Side-chain replacements in an antibody Fv designed against a YafO family toxin

The target is a type II toxin-antitoxin system YafO family toxin from Pseudomonadaceae, possibly one domain of it: MKAIVRINPRTYDSFFAPVAKQYPGLIDKLIRDFKRYVDSDRNYQPSYFGRDCPYVEPPLAYSSRLMHLHLNLSPSGFPHSKPRNDRTSDTALVYVRGELDDYQYSLLAVFHPDAHHLARDSKMMNYLARIAKDFREEY

The starting Fv, numbered sequentially along each chain, is: VH: EVQLVESGGGLVQPGGSLRLSCAASGFTIRDYRIHWVRQAPGKGLEWVAYIRPRSSRTSYADSVKGRFTISADTSKNTAYLQMNSLRAEDTAVYYCARAIKRHTYVFEYWGQGTLVTVSS VL: DIQMTQSPSSLSASVGDRVTITCRASQSIYDFLAWYQQKPGKAPKLLIYSTDDLASGVPSRFSGSRSGTDFTLTISSLQPEDFATYYCQQSYTPPFTFGQGTKVEIK

Backbone model:
């Protein structure tokens, strides 16, 4: 099954455009690699992909199935010897999967730098969670 | 064999109303997004609206919002376009189209179209 | 709204010619681009989706490509049945806008 991955047009300006300027070509690379990652049931793991888990707060983020995937944007990525659950960083891809159409994915943000600080901003996290909820109502 | 058959087109005065039907066969409309796309005589294609019958989710082009309503009756395997407050610029051939299942905004199957003429 | 600009508006060509039609999106639509063929009095027919995926039953002389926001439909060797109007369409976000069309006529 091949996933359909979209950069969310509602969040691009605030949450992708800055990192796209800093890392030319990253957004296109991320789409290709994320497609392959989810299409392989996460068995294919690029060296810069790390821990992948749900947000557990705020409550709307959890109920809307908002996810984060740690990214290491250094040239070498995460050490190959490090287990995935230990591959953590201050950069994260925020995404959501469709509910009925579970081959559909919306990429909502790259938090960079200081992703853990950004995740504590309840207003911003509720905003992204509402967009995730809207996506899951469509898909 | 997948088929879509539009009906309900005709001549109507400005301000009038028409209801178009899109009868589907060879598939269950509940499982797909159904779109309406129109084409003014001698002009290009314009997306009008879609419905996802499973959830009743709808979306409309700005040019028709508030005047047109898309709906579906899954028991009749038919989609509808209710057109109110019609204007001369609504004159077009109206096609219904079924999207590809996995590419929900790519129009794989089209009906033959039904002509709507809005004229005094 | 994402505007789709096709060029040329029309072209004349002979059987066997290589024909290219371009479509530019006003902003990134990634690979979410489809091409349709329409003959007079007929409904459009899907040719290509996702930039370069051929629809079922479409001959291999049709191909698509992308460079940034610029998309190209190529007919490698024009056949008599290919004289038609061609439309691009973005499938990324509503409203799902079409280009204005390119008419391919016999020379």
């Amino acid at each position: 099954m091949k996933a359909i991955v979209r950069i969310n047009p509602r969040t691009y300006d605030s949450f992708f455009a800055p990192v796209a300027k800093q890392y030319p070509g990253l957004i296109d690379k991320l789409i290709r690699d994320f497609k392959r990652y989810v299409d392989s049931d996460r068995n294919y793991q690029p060296s810069y992909f790390g821990r992948d888990c749900p947000y557990v707060e705020p409550p709307l983020a959890y109920s809307s199935r908002l996810m984060h995937l740690h990214l290491n944007l250094s040239p070498s990525g995460f050490p190959h010897s490090k287990p995935r659950n230990d591959r953590t960083s201050d950069t994260a891809l925020v995404y959501v999967r469709g509910e009925l159409d579970d081959y559909q994915y919306s990429l909502l943000a790259v938090f960079h730098p200081d992703a853990h600080h950004l995740a504590r901003d309840s207003k911003m996290m509720n905003y992204l969670a509402r967009i995730a909820k809207d996506f899951r109502e469509e898909y | 064999e997948v088929q879509l058959v539009e009906s309900g087109g005709g001549l109507v005065q400005p301000g009038g109303s028409l209801r178009l039907s899109c009868a589907a066969s060879g598939f269950t409309i509940r499982d797909y997004r159904i779109h309406w796309v129109r084409q003014a005589p001698g002009k290009g294609l314009e997306w009008v609206a879609y419905i996802r019958p499973r959830s009743s989710r709808t979306s409309y082009a700005d040019s028709v919002k508030g005047r047109f309503t898309i709906s579906a009756d899954t028991s009749k395997n038919t989609a509808y376009l209710q057109m109110n407050s019609l204007r001369a610029e609504d004159t077009a051939v109206y096609y219904c189209a079924r999207a590809i299942k996995r590419h929900t905004y790519v129009f794989e199957y089209w009906g033959q179209g039904t002509l709507v003429t809005v004229s005094s | 709204d994402i505007q789709m600009t096709q060029s040329p508006s029309s072209l004349s060509a002979s059987v066997g010619d290589r024909v290219t039609i371009t479509c530019r999106a006003s902003q990134s639509i990634y690979d979410f681009l489809a091409w349709y063929q329409q003959k007079p009095g007929k409904a459009p027919k899907l040719l290509i989706y996702s930039t370069d995926d051929l629809a079922s039953g479409v001959p291999s002389r049709f191909s698509g490509s992308r460079s940034g926001t610029d998309f190209t439909l190529t007919i490698s060797s024009l056949q008599p049945e290919d004289f038609a109007t061609y439309y691009c369409q973005q499938s990324y976000t509503p409203p799902f806008t079409f280009g204005q069309g390119t008419k391919v006529e016999i020379k």

All structures and binding outcomes described here come from computation, not measurement.

The first step makes light-chain replacements S91H and Y92G, and predicted binding is greatly reduced. In the starting design, which serves as the template, both CDR-L3 residues hydrogen-bond to target R6 through their backbones. Light-chain Y92 also lies against target R6 and P9 and bonds to the backbone of target I7. The variant cannot be placed reliably. Glycine removes the ring and may loosen the loop, while histidine may crowd it.

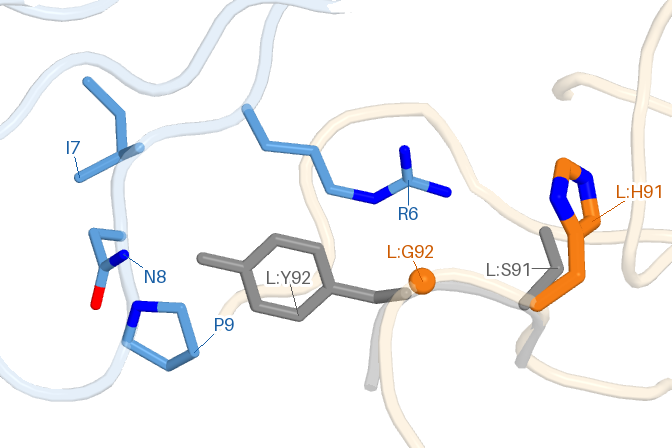
Light-chain Y92G and S91H, laid onto the earlier pose, appear near target R6, I7 and P9, with old side chains gray, new ones orange and target residues blue. Only one of the repeated predictions is pictured each time, with dashes for its possible hydrogen bonds; the text follows the consensus of the predictions, so the two can differ.

Next, heavy-chain R33Y and Y105D are together predicted to impair binding severely. Heavy-chain R33 forms salt bridges with target D101 and E138, while heavy-chain Y105 rests on target R6 and hydrogen-bonds to target E138 and Y139. No dependable complex emerges. Removing a positive charge and adding a negative one plausibly suits this acidic patch poorly.

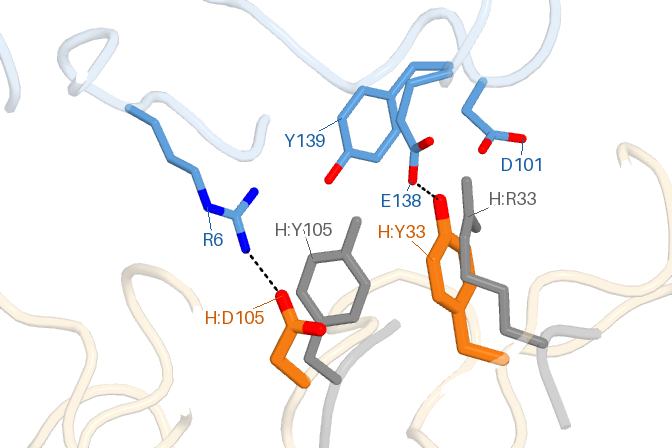
Heavy-chain R33Y and Y105D are shown with target R6, D101, E138 and Y139.

With heavy-chain Y50K and R102K, the design is expected to be a weaker binder. The lysine at 50 turns a hydrogen bond with target E138 into a salt bridge, but heavy-chain R57 loses its own bridge to that glutamate, and heavy-chain Y105 loses contacts with target R6 and Y139. The lysine at 102 still touches target Y103 but lacks arginine's bond to the target K2 backbone. The added charge seems to displace an existing partner of the glutamate.

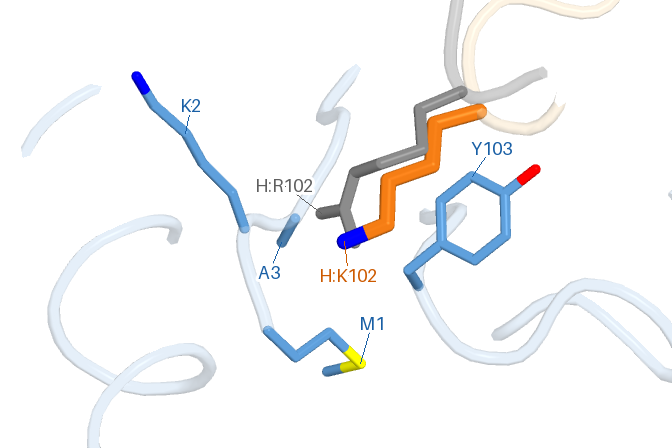
Heavy-chain R102K is shown with target K2 and Y103.

Heavy-chain H103Y combined with light-chain T93I is predicted to be highly deleterious. The original residues only graze target I4 and P9, respectively, and their more hydrophobic replacements settle against them. Light-chain Y92, however, loses its hold on target P9. These contacts do not account for so large a decline.

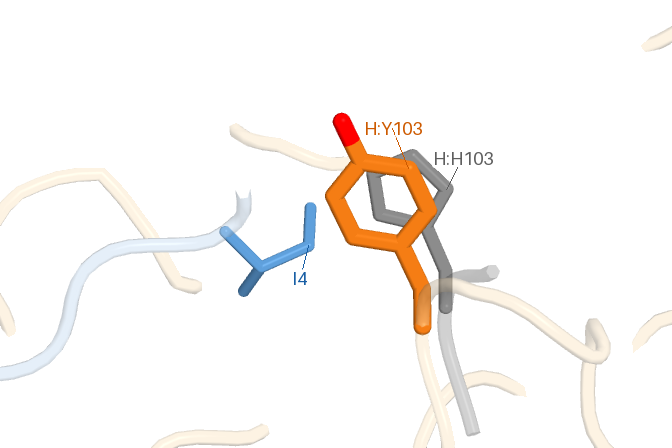
Heavy-chain H103Y is shown beside target I4.

The following step pairs heavy-chain T104S with light-chain F32W, and predicted binding falls sharply. Heavy-chain T104 lightly brushes target Y103, Q104 and Y139, whereas light-chain F32 in CDR-L1 sits against target I4 and R6. The variant's position is uncertain. Tryptophan may be too large for that space, although the lost threonine methyl could also matter.

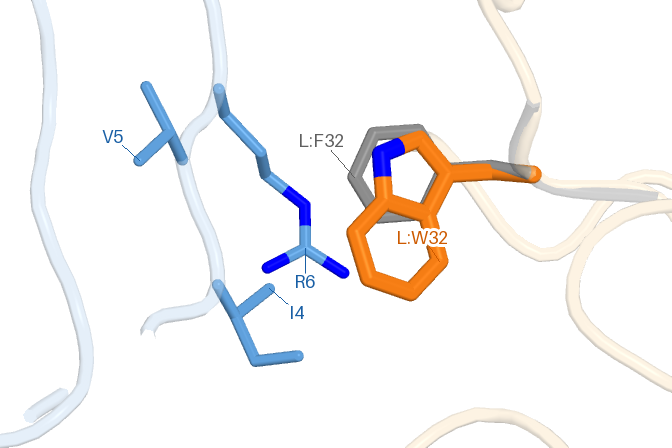
Light-chain F32W, laid onto the earlier pose, is shown with target I4, V5 and R6.

Light-chain Y30K and F32Y are predicted to be very damaging. The template's light-chain Y30 covers target I7 and I31, a nonpolar surface that is probably a poor setting for a charged lysine. Tyrosine at 32 adds a hydroxyl to the ring beside target I4 and R6. With no trustworthy model of the complex, neither effect can be confirmed.

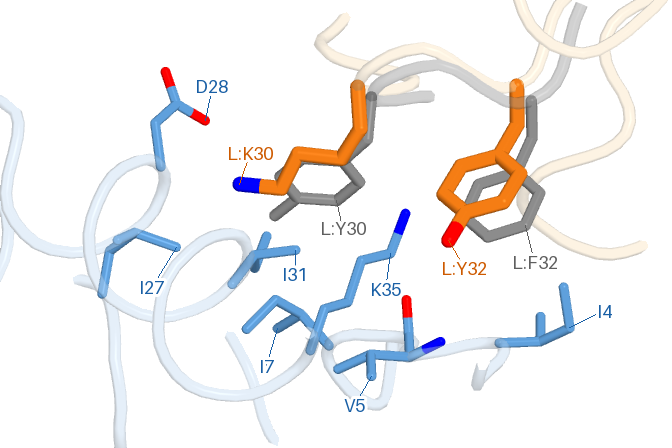
Light-chain F32Y and Y30K, laid onto the earlier pose, appear with target residues including I4, I7 and I31.

Replacements F32I and Y92N, both in the light chain, are expected to give a far weaker binder. They remove the aromatic rings that flank target R6 and extend to target I4 and P9, and the binding arrangement is no longer well defined. Flat rings can lie along an arginine side chain in a way that branched isoleucine and short, polar asparagine probably cannot.

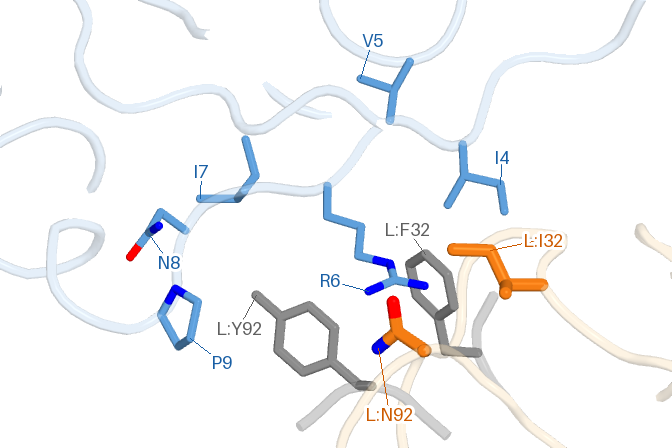
Light-chain Y92N and F32I are shown with target I4, R6, I7 and P9.

When heavy-chain R33Y is joined by heavy-chain R57K, predicted binding is reduced. The tyrosine keeps a hydrogen bond to the target E138 backbone but cannot form the salt bridges to target D101 and E138. At 57 in CDR-H2, arginine's bridge to target E138 gives way to a lysine with no lasting contact. Heavy-chain R102 takes over from heavy-chain R52 in pairing with target D101, apparently without full compensation. Since R33Y still permits a defined complex here, Y105D may have driven the earlier, larger loss. The starting design remains the template.

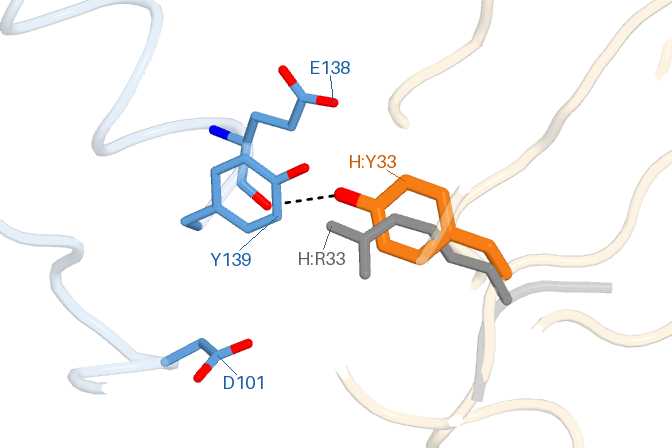
Heavy-chain R33Y is shown with target D101, E138 and Y139.

Heavy-chain T28S and R102H are predicted to improve binding. Neither residue at 28 in CDR-H1 makes steady contact with the target. At 102 in CDR-H3, arginine reaches to the target K2 backbone, whereas histidine touches and hydrogen-bonds to target D101, stays against target Y103, and bonds through its backbone to target Q104. Heavy-chain R33 and R52 give up their bridges to target D101, and heavy-chain K101 its backbone bond to target Y103. A closer fit of the compact ring is the likely explanation, though it is not tested alone. Both replacements enter the template.

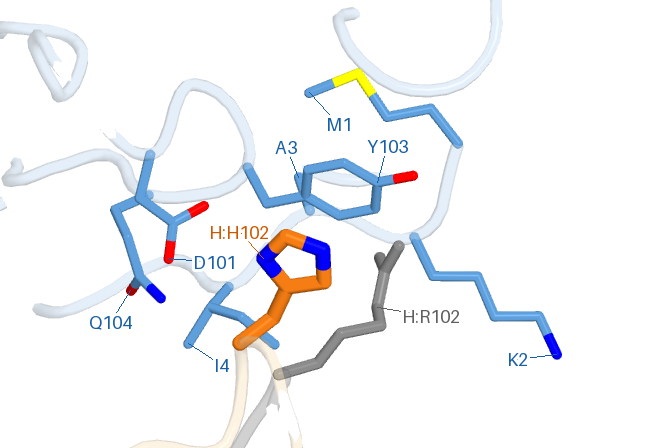
Heavy-chain R102H is shown with target K2, D101, Y103 and Q104.

The reversal heavy-chain H102R, made with light-chain S91G, is predicted to be deleterious. Arginine returns to target K2, the histidine's bonds to target D101 and Q104 vanish, and heavy-chain R33 and R52 regain their bridges to target D101. Glycine keeps serine's backbone bond to target R6, though heavy-chain Y105 slips off that residue. This supports histidine at 102 over the restored salt bridges, but glycine may contribute to the decline.

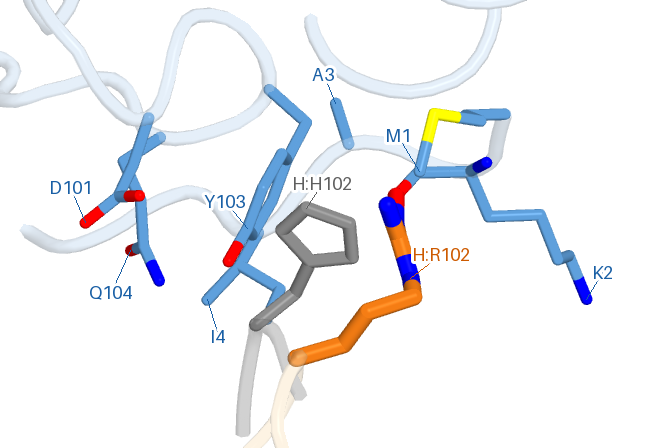
Heavy-chain H102R is shown with target K2, D101, Y103 and Q104.

Predicted binding is strongly reduced by heavy-chain R57K with light-chain Y92W. The arginine touches target E137 and E138 and forms a salt bridge with the latter, while lysine merely touches target E138. Tryptophan keeps the contacts with target R6 and leans on target I7, but loses tyrosine's bond to the I7 backbone and its contact with target P9. Both positions seem to depend on a specific hydrogen-bonding geometry that similar side chains fail to reproduce.

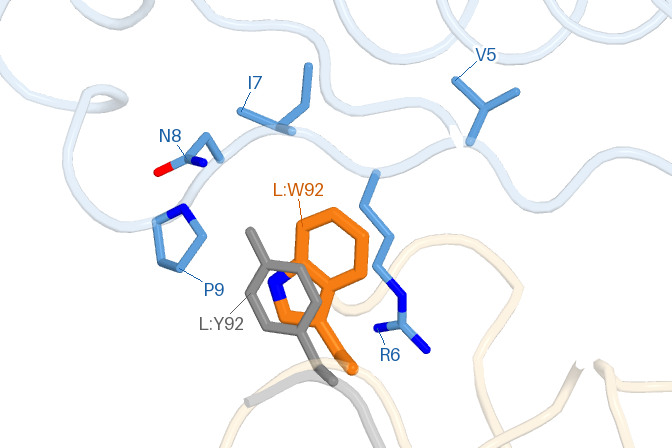
Light-chain Y92W is shown with target R6, I7 and P9.

Heavy-chain Y105H and light-chain F32D are predicted to be severely damaging. Histidine still bonds to target E138 and touches target Y139, but loses tyrosine's bond to Y139 and its contact with target R6. Aspartate trades phenylalanine's contact with target I4 and R6 for a salt bridge to R6. The Fv shifts, and heavy-chain H102 leaves target D101 and Q104. An ion pair appears to be a poor substitute for the rings around this arginine.

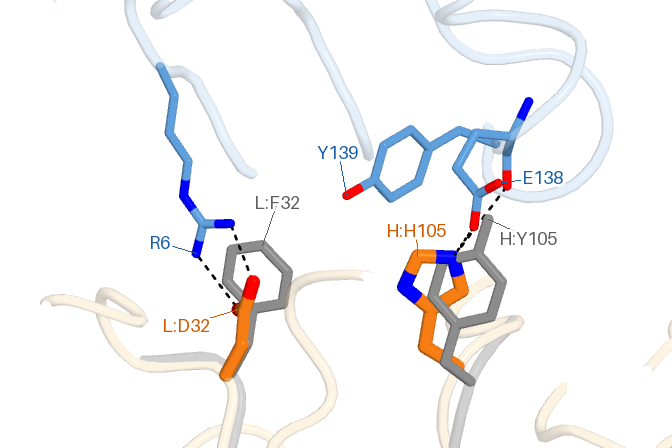
Heavy-chain Y105H and light-chain F32D appear with target R6, E138 and Y139, the old binder laid onto the new pose.

A step combining heavy-chain H102R and H103S is expected to yield a much weaker binder. In the template, these histidines engage target D101, Y103 and Q104 from position 102 and target I4 from position 103. The variant has no reliable placement. Arginine at 102 allows a defined complex in other designs, so losing the ring beside target I4 may add to the damage.

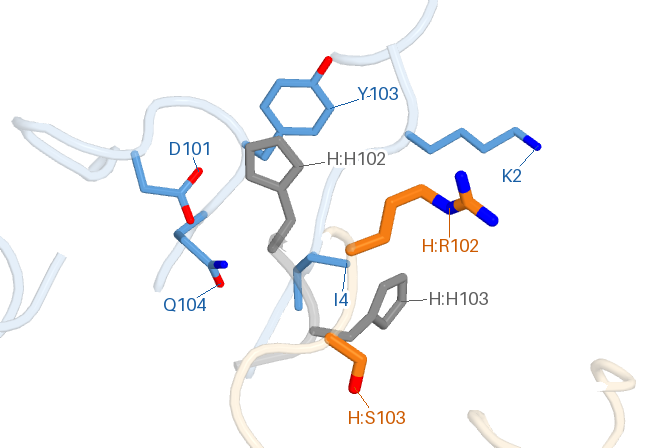
Heavy-chain H102R and H103S, laid onto the earlier pose, appear with target I4, D101, Y103 and Q104.

Heavy-chain Y105K with light-chain Y30R is predicted to impair binding greatly. The first removes the tyrosine linking target R6, E138 and Y139, and the second removes the one covering target I7 and I31. The modelled complex is too uncertain to interpret. Lysine might pair with target E138 but would also approach the positive target R6, while arginine brings charge to a nonpolar patch.

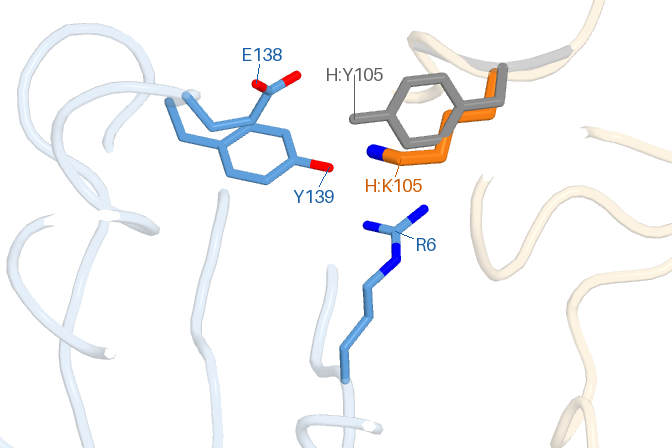
Heavy-chain Y105K, laid onto the earlier pose, is shown with target R6, E138 and Y139.

For heavy-chain T104M and Y105L, predicted binding is again far lower. Methionine loses even threonine's faint contacts with target D101, Q104 and Y139. Leucine only skims target R6 and Y139 and cannot make tyrosine's hydrogen bonds to target E138 and Y139. Hydrophobic bulk alone appears insufficient at 105.

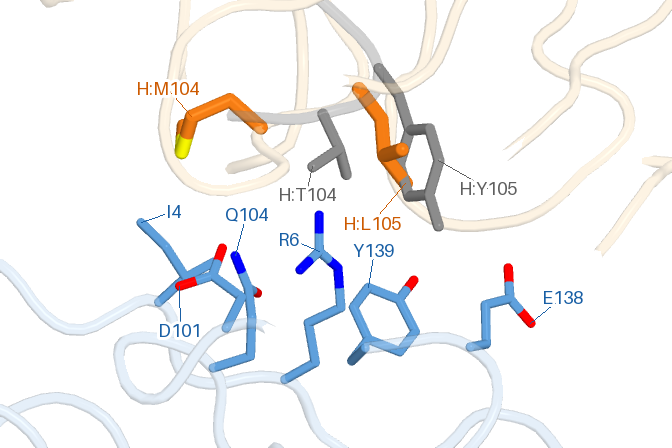
Heavy-chain Y105L and T104M are shown with target R6, D101, Q104, E138 and Y139.

Heavy-chain T104P together with light-chain Y30W is predicted to be advantageous. Tryptophan retains tyrosine's contacts with target I7 and I31 and spreads onto target Y12, I27 and D28. Proline, like threonine, touches the target only lightly but may stiffen CDR-H3. Heavy-chain R52 gains contact with target Y139, while heavy-chain H102 and light-chain Y92 sit less closely against target D101 and R6, respectively. Wider coverage of the largely nonpolar patch is a plausible cause, though the replacements are not separated. Both are kept.

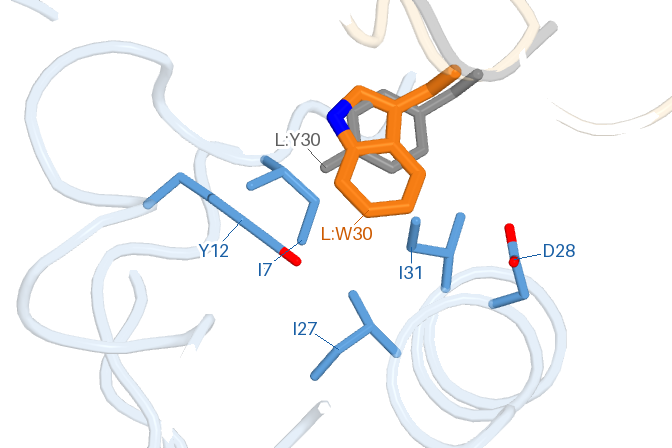
Light-chain Y30W is shown with target I7, Y12, I27, D28 and I31.

The best design carries heavy-chain T28S, R102H and T104P with light-chain Y30W. It has a confidently modelled interface and is expected to be a far stronger binder than the starting Fv: VH: EVQLVESGGGLVQPGGSLRLSCAASGFSIRDYRIHWVRQAPGKGLEWVAYIRPRSSRTSYADSVKGRFTISADTSKNTAYLQMNSLRAEDTAVYYCARAIKHHPYVFEYWGQGTLVTVSS VL: DIQMTQSPSSLSASVGDRVTITCRASQSIWDFLAWYQQKPGKAPKLLIYSTDDLASGVPSRFSGSRSGTDFTLTISSLQPEDFATYYCQQSYTPPFTFGQGTKVEIK

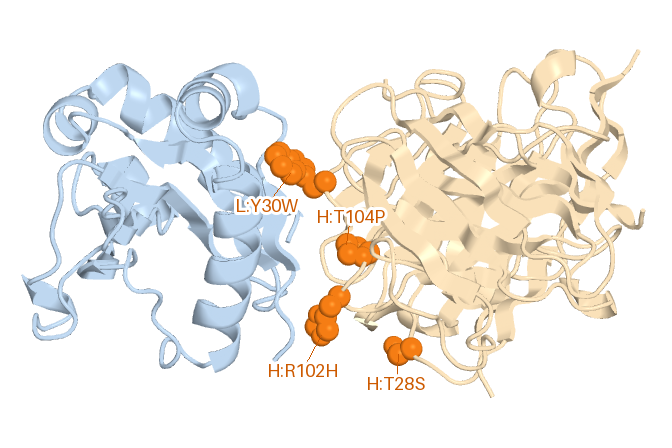
The whole final complex shows the target in pale blue, the binder in pale orange and the side chains that differ from the start as orange spheres.

For this target, the predictions favor aromatic side chains along the N-terminal strand and the neighboring helices. Light-chain 30 suits a broad tryptophan over target I7, Y12, I27 and I31, with light-chain framework R66 pairing with target D28 nearby. Light-chain 32 suits phenylalanine against target I4 and R6, and light-chain 92 suits tyrosine at target I7 and P9. In the heavy chain, Y105 joins target R6 to E138 and Y139, H103 meets target I4, and H102 engages target D101, Y103 and Q104, with proline accommodated at 104. The acidic target E137 and E138 are best met by heavy-chain R33, R52 and R57 and the hydroxyl of heavy-chain Y50.

Because every step changes a pair of residues, individual preferences remain inferences. The predictions disfavor positive charge at light-chain 30, lysine at heavy-chain 50 or 57, loss of heavy-chain R33, and every replacement tried at light-chain 32 and 92 or heavy-chain 105. They favor rings that fit the local surface and keep its hydrogen bonds over salt bridges gained at the expense of those contacts.